# Mutants of a minibinder against sulfur carrier protein ThiS

The target is sulfur carrier protein ThiS from Gammaproteobacteria.

Target sequence: MQLMINNETAQFPAPLSLQQLLELLEQPEKGIALALNRQVISRSLWPQIFLQEGDSVHLFNVVAGG

Starting binder sequence: SGLMRAFDEGREEFRERLLEAFPDDELTREQAFALFEAVIDAFFDLAEAEEDPEDLRADFERSFDKAANAVIQIFKEAKAAQ

Computed backbone of the complex, before any changes:
């Protein structure tokens, strides 16, 4: 499954939830803002929302912003 | 608190930037503002976890321009692709 993560394409297994995506990217749950296809997804929904081929994810890590 | 006031001031400034960037597209402004709110929520989560709101206030004020520009850029690219 091909996804776009912060405007860069990469390959990922399927099925994959947003929570599992963050685990693969070694991102913390705290300090992250996430948009899926330009729609904000709250942290409580991340385990329930599964990615589709060609989905675009934007991640904002407020600690690592430098 | 100083952190909460910095968040409120950031929201006000970001609304002005959205009007400049997307003057005729209220839906895009609403979506962009929602993503910026998620950024603020991410700072607030760190305040709950780590405990020094003065350091987080400084971090928010320091990173505001970068965060605001990144959110606006996401939505500009989305419009250009349509």
């Amino acid at each position: 499954m091909q996804l776009m993560i912060n405007n860069e394409t990469a390959q990922f297994p399927a099925p994959l939830s947003l929570q599992q995506l963050l685990e693969l990217l070694e991102q913390p749950e705290k300090g992250i803002a996430l948009a899926l296809n330009r729609q904000v997804i709250s942290r409580s929904l991340w385990p329930q929302i599964f990615l589709q081929e060609g989905d675009s994810v934007h991640l904002f890590n407020v600690v690592a912003g430098g | 608190s100083g952190l909460m006031r910095a968040f409120d001031e950031g929201r006000e400034e970001f609304r002005e930037r959205l009007l400049e960037a997307f003057p005729d597209d209220e839906l895009t402004r609403e979506q962009a503002f929602a993503l910026f709110e998620a950024v603020i929520d991410a700072f607030f989560d760190l305040a709950e976890a780590e405990e020094d709101p003065e350091d987080l206030r400084a971090d928010f004020e320091r990173s505001f321009d970068k965060a605001a520009n990144a959110v606006i850029q996401i939505f500009k690219e989305a419009k250009a692709a349509q």

Every structure here is a prediction, and every binding outcome is inferred from those models rather than measured.

## Helix 3 along the target's C-terminal stretch

The first mutant carries p.Val71Ile in binder helix 3, where the valine rests against target Phe60. The result is a large predicted gain over the starting design, and this mutant becomes the current lead. Ile71 meets the same ring, and binder Ile74 now also reaches target Arg38. The extra carbon probably fills the space beside Phe60 more completely.

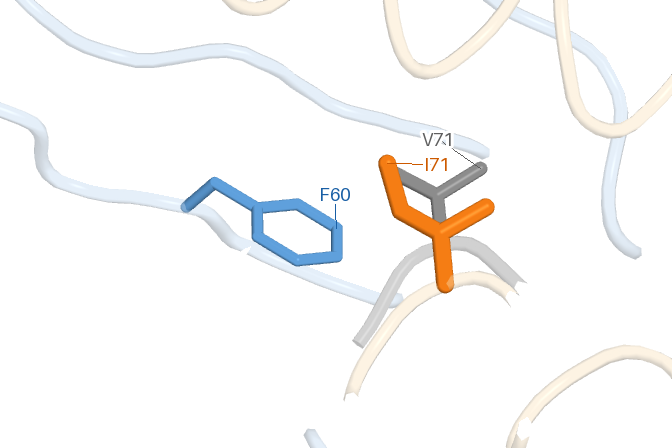
Binder p.Val71Ile beside target Phe60, with the old side chain in gray, the new one in orange and the target in blue. These views use one predicted model apiece and draw its polar contacts as dashes; a bond that most other predictions lack is treated as absent in the text.

Also in helix 3, p.Asp59Arg replaces an aspartate that has no stable contact with the target. Predicted affinity increases, and the mutation joins the current lead. Arg59 hydrogen-bonds to the backbone of target Val62 and Val63 and lies against Gly65. Arginine is long and can donate to backbone carbonyls, which likely suits a tail with no polar side chains.

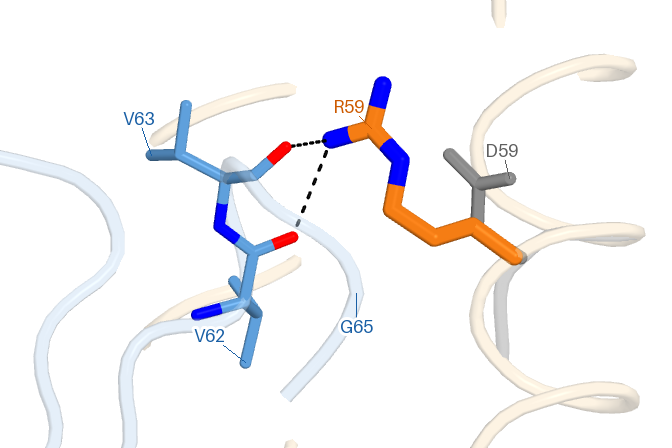
Binder p.Asp59Arg with target Val62, Val63 and Gly65.

## Helix 2 near target Val40 and Gly31

The mutation p.Ala34Glu changes a helix 2 alanine that only grazes target Val40. Predicted binding is about the same, so the current lead keeps alanine. Glu34 is just as marginal a neighbor of Val40, suggesting that the added charge finds neither a partner nor an obstacle.

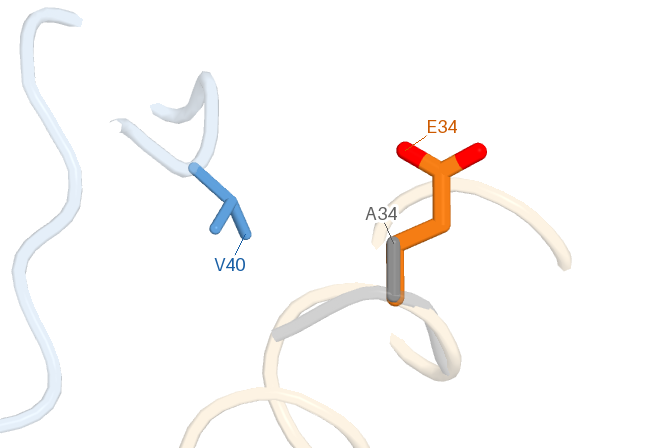
Binder p.Ala34Glu near target Val40.

Further along, p.Ala42Val enlarges a residue that sits against target Gly31, Ile32 and Val62. This mutant scores far below the current lead and is set aside. Val42 touches Gly31, Ala33 and Val62, but binder Asp45 loses its salt bridge to target Arg43, and binder Leu46 leaves target Lys30 and Gly31. The branched side chain seems to wedge this part of the helix away from the target.

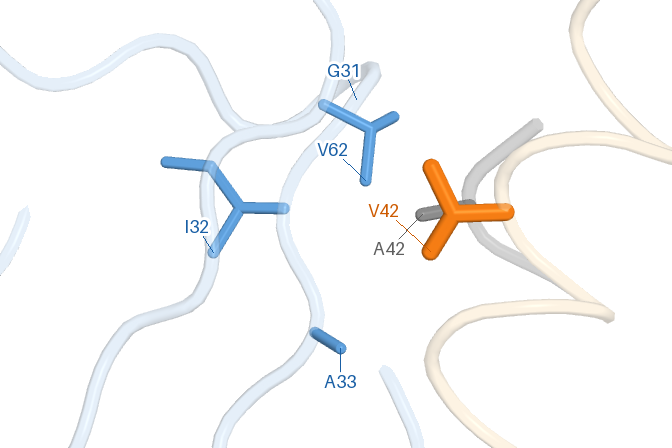
Binder p.Ala42Val among target Gly31, Ile32, Ala33 and Val62.

## The hydrophobic surface around target Phe60 and Val62

The next mutant pairs p.Glu16Arg in helix 1 with p.Ala67Ile in helix 3. Binder Glu16 has no lasting target contact, while Ala67 just brushes target Phe60. The pair is predicted to bind more tightly, and both mutations enter the current lead. Ile67 now packs against Phe60 and Arg16 remains unengaged, while binder Ala42 loses touch with target Val62. Better burial of the ring is the likeliest explanation, although neither mutation is tested alone.

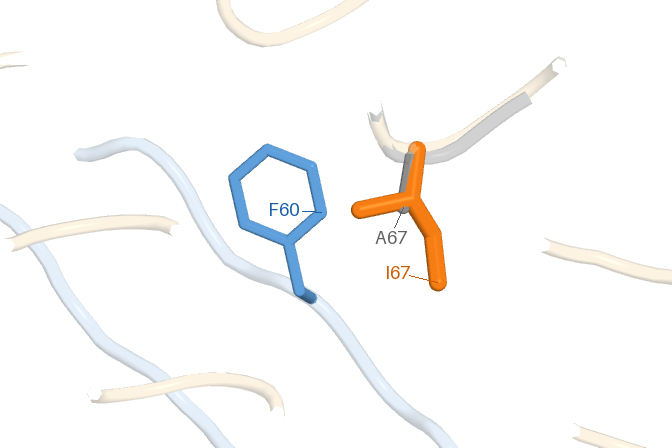
Binder p.Ala67Ile beside target Phe60.

Together, p.Ala38His and p.Ile74Phe alter helices 2 and 3. Binder Ala38 lies against target Val40, and Ile74 against target Arg38, His58 and Phe60. A large predicted loss follows, and neither is kept. The model cannot place this binder reliably, so there are no new contacts to interpret. Either ring might be too bulky for its site.

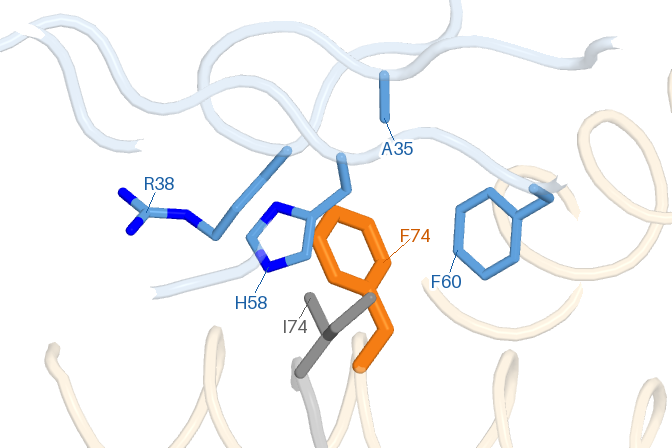
Binder p.Ile74Phe with target Ala35, Arg38, His58 and Phe60.

With p.Phe43Trp and p.Leu46Trp, helix 2 receives two tryptophans. Binder Phe43 touches target Val62, and Leu46 spans target Lys30, Gly31, Val62 and Val63. The mutant is a much poorer predicted binder, and the current lead stands. Trp43 retains Val62, while Trp46 holds Val62 and Val63 but gives up Lys30 and Gly31. An indole may fit poorly between these target loops, though either mutation could be responsible.

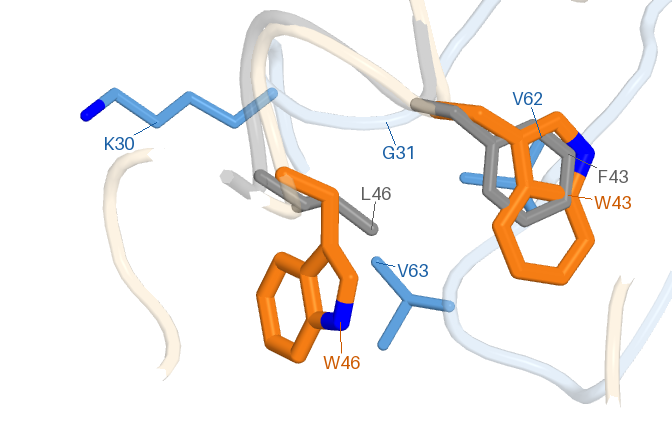
Binder p.Leu46Trp and p.Phe43Trp with target Lys30, Gly31, Val62 and Val63.

## Helix 1 and the contacts from target Arg38 to Val62

In helix 1, p.Met4Glu puts a charge in place of a methionine with no regular target partner. The mutant scores about level with the current lead and is not carried forward. Glu4 also stays out of the interface, which probably explains the indifference.

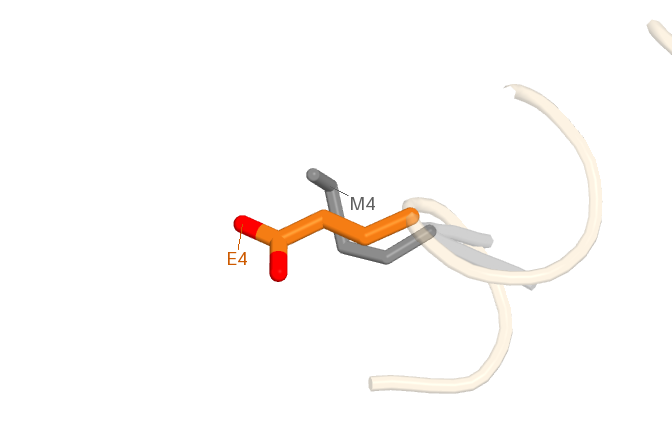
Binder p.Met4Glu, with no target residue near enough to draw.

Another mutant combines p.Leu35Met and p.Glu77Asp. Binder Leu35, in helix 2, contacts target Ala35, Val40 and Phe60, and Glu77, in helix 3, hydrogen-bonds to target Asn7. Predicted affinity is essentially unchanged, and the current lead stays. Met35 keeps the leucine's partners and adds target Arg38, whereas the shorter Asp77 hardly reaches Asn7. The effects may cancel, or both may be small.

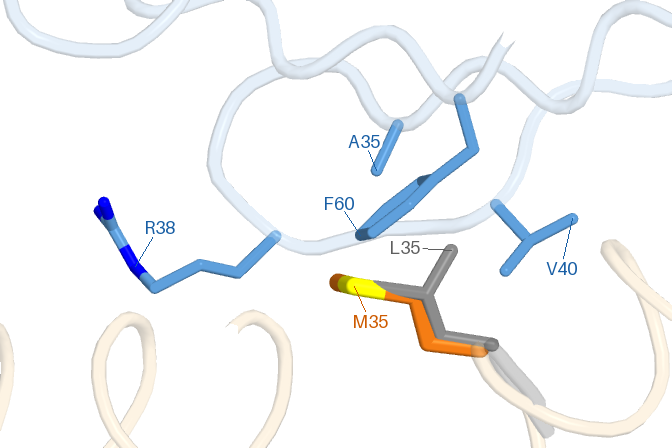
Binder p.Leu35Met with target Ala35, Arg38, Val40 and Phe60.

Next come p.Ala42Leu and p.Arg59Met. Binder Ala42 nestles against target Gly31 and Ile32, while Arg59 bonds to the backbone of target Val62 and Val63 and touches Gly65. This mutant is predicted to bind far more weakly and is dropped. No dependable arrangement of the complex emerges. Leucine plausibly crowds position 42, and methionine cannot make arginine's hydrogen bonds, but their shares cannot be separated.

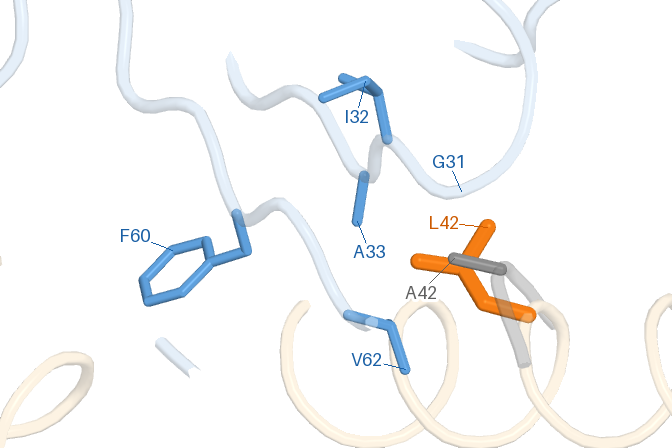
Binder p.Ala42Leu with target Gly31, Ile32, Ala33, Phe60 and Val62.

Near the end of helix 3, p.Phe75Val and p.Glu77Met replace a ring lying on target Arg38 and the hydrogen-bond partner of target Asn7. Predicted affinity decreases sharply, so both are discarded. Val75 makes no persistent contact, and Met77 touches Asn7 without bonding. Binder Leu35 also loses target Ala35 and Phe60, and binder Arg59 loses its bond to target Val63. Such distant changes suggest that the pair shifts how the whole binder sits.

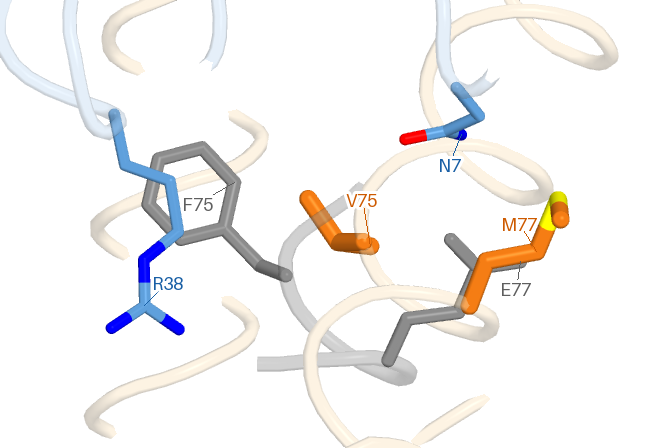
Binder p.Glu77Met and p.Phe75Val with target Asn7 and Arg38.

The mutations p.Phe43Ile and p.Ile74Thr shrink two binder side chains, the first facing target Val62 and the second target Arg38, His58 and Phe60. The predicted loss is large, and neither is retained. Ile43 still meets Val62, but Thr74 keeps only His58. Binder Leu46 parts from target Val62, while binder Arg59 adds packing against target Val63. Threonine may be too small and polar to cover its patch, although position 43 could contribute too.

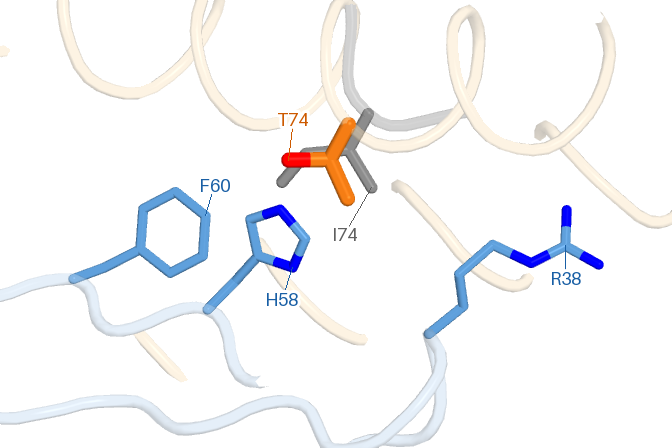
Binder p.Ile74Thr with target Arg38, His58 and Phe60.

## The binder's outer surface and interface positions 42 and 74

A mutant with p.Arg5Ala in helix 1 and p.Gln73Glu in helix 3 changes residues that lack consistent target contacts. It scores much like the current lead, which is kept. Neither new side chain engages the target. A hydrogen bond appears between the backbone of binder Ile74 and target Arg38, with no evident benefit.

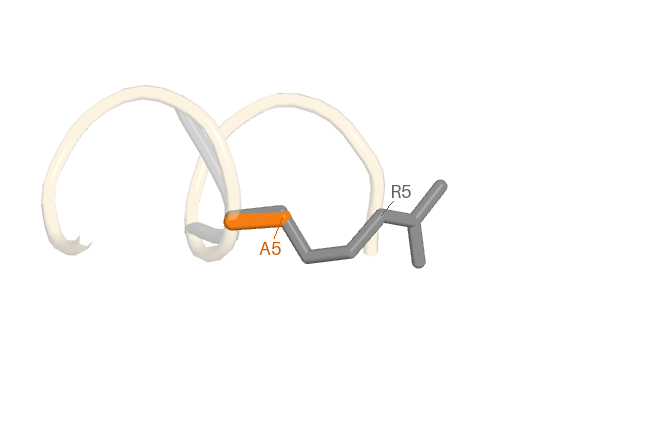
Binder p.Arg5Ala, with no target residue within drawing range.

On its own, p.Ala42Ile replaces the alanine facing target Gly31 and Ile32. It yields a far poorer predicted binder and is left behind. Ile42 keeps those partners and adds target Ala33 and Val62, and binder Gln31 reaches target Arg38. However, binder Leu35 loses target Ala35, and binder Leu46 loses target Lys30 and Gly31. As with valine, bulk here appears to come at the expense of other contacts along the helix.

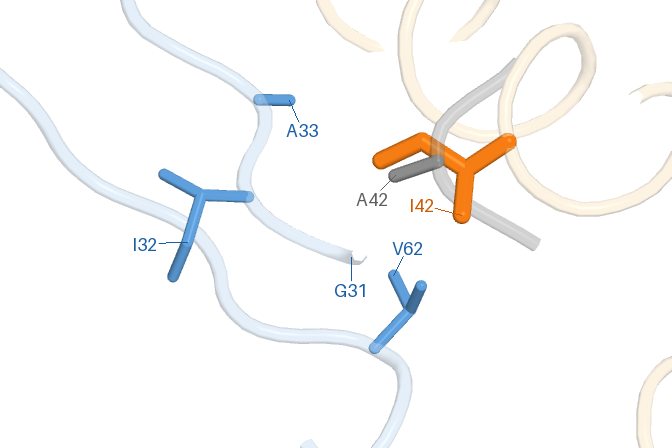
Binder p.Ala42Ile among target Gly31, Ile32, Ala33 and Val62.

The pair p.Asp52Glu and p.Ile74Met alters a binder loop residue with no settled target contact and the isoleucine over target Arg38, His58 and Phe60. The mutant scores far below the current lead and is not adopted. Glu52 remains unengaged, and Met74 keeps Arg38 and His58 but misses Phe60. Binder Ala70 also loses that ring, while binder Ala42 regains target Val62. Uncovering Phe60 is the probable cause, though the methionine is not tested separately.

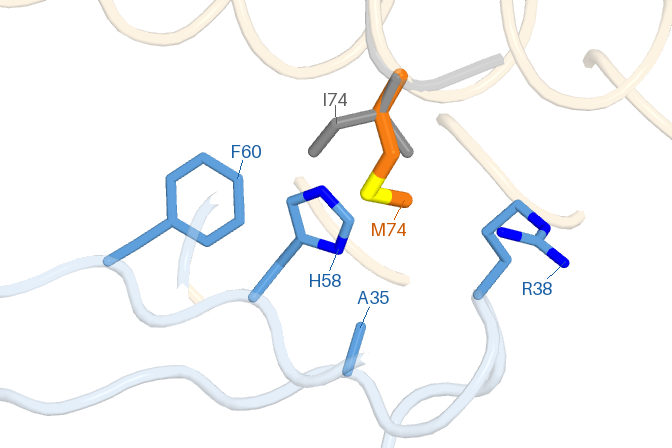
Binder p.Ile74Met with target Ala35, Arg38, His58 and Phe60.

With p.Ala42Trp, the largest side chain replaces the methyl group against target Gly31 and Ile32. Predicted affinity decreases steeply, and alanine stays. The model finds no trustworthy placement for the binder, consistent with too little room at this position.

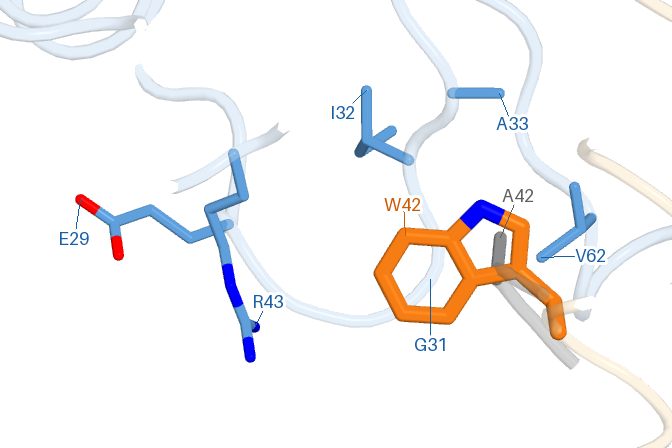
Binder p.Ala42Trp with target Glu29, Gly31, Ile32, Ala33, Arg43 and Val62.

The helix 1 charge reversal p.Glu20Lys comes with p.Gln73Glu, and neither original residue holds a contact with the target. There is no appreciable predicted gain or loss, and the current lead is unchanged. Both new side chains stay outside the interface, which likely explains the result. The backbone of binder Ile74 bonds to target Arg38, as in the other mutant carrying Glu73.

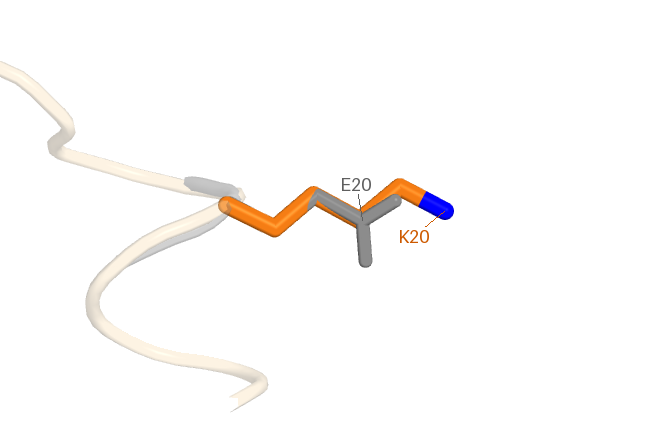
Binder p.Glu20Lys, with no target residue close enough to show.

## The whole interface

The best design carries p.Glu16Arg, p.Asp59Arg, p.Ala67Ile and p.Val71Ile. It is predicted to bind far more tightly than the starting design, and its interface is modelled with confidence.

Final binder sequence: SGLMRAFDEGREEFRRRLLEAFPDDELTREQAFALFEAVIDAFFDLAEAEEDPEDLRARFERSFDKIANAIIQIFKEAKAAQ

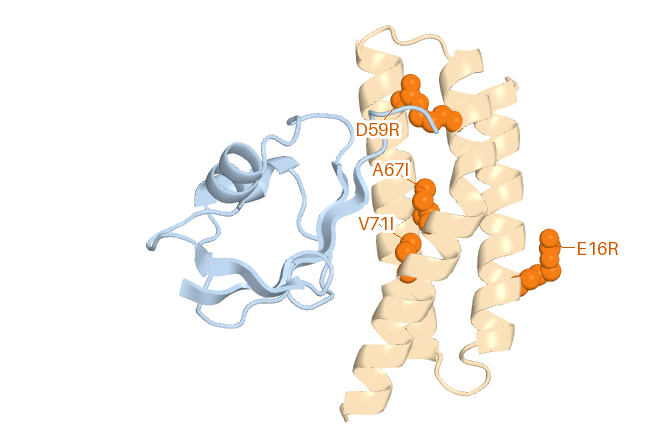
The final complex, with the target in pale blue, the binder in pale orange and the side chains that differ from the start as orange spheres.

The predictions favor a binder that surrounds target Phe60 with aliphatic side chains: Leu35 and Val39 from helix 2, and Ile67, Ala70, Ile71 and Ile74 from helix 3. Isoleucine at 71 has the most direct support. They also favor arginine at binder position 59, where it can hydrogen-bond to the backbone of the target's tail.

Binder position 42 does best as alanine, which appears to let Leu46 bridge the target's loops and Asp45 pair with target Arg43, while binder Phe43 covers target Val62. At the other end, the favored design lays Phe75 and Ala78 against target Arg38 and offers Glu77 to target Asn7, although one mutant loses that hydrogen bond at no net predicted cost.

The clearest thing to avoid is bulk at binder position 42, where every larger residue tried accompanies a large predicted loss. On the less direct evidence of paired mutations, the predictions also disfavor phenylalanine, threonine or methionine at 74, tryptophans at 43 and 46, and valine at 75 together with methionine at 77. Charge changes at binder positions 4, 5, 20, 34 and 73 make little predicted difference.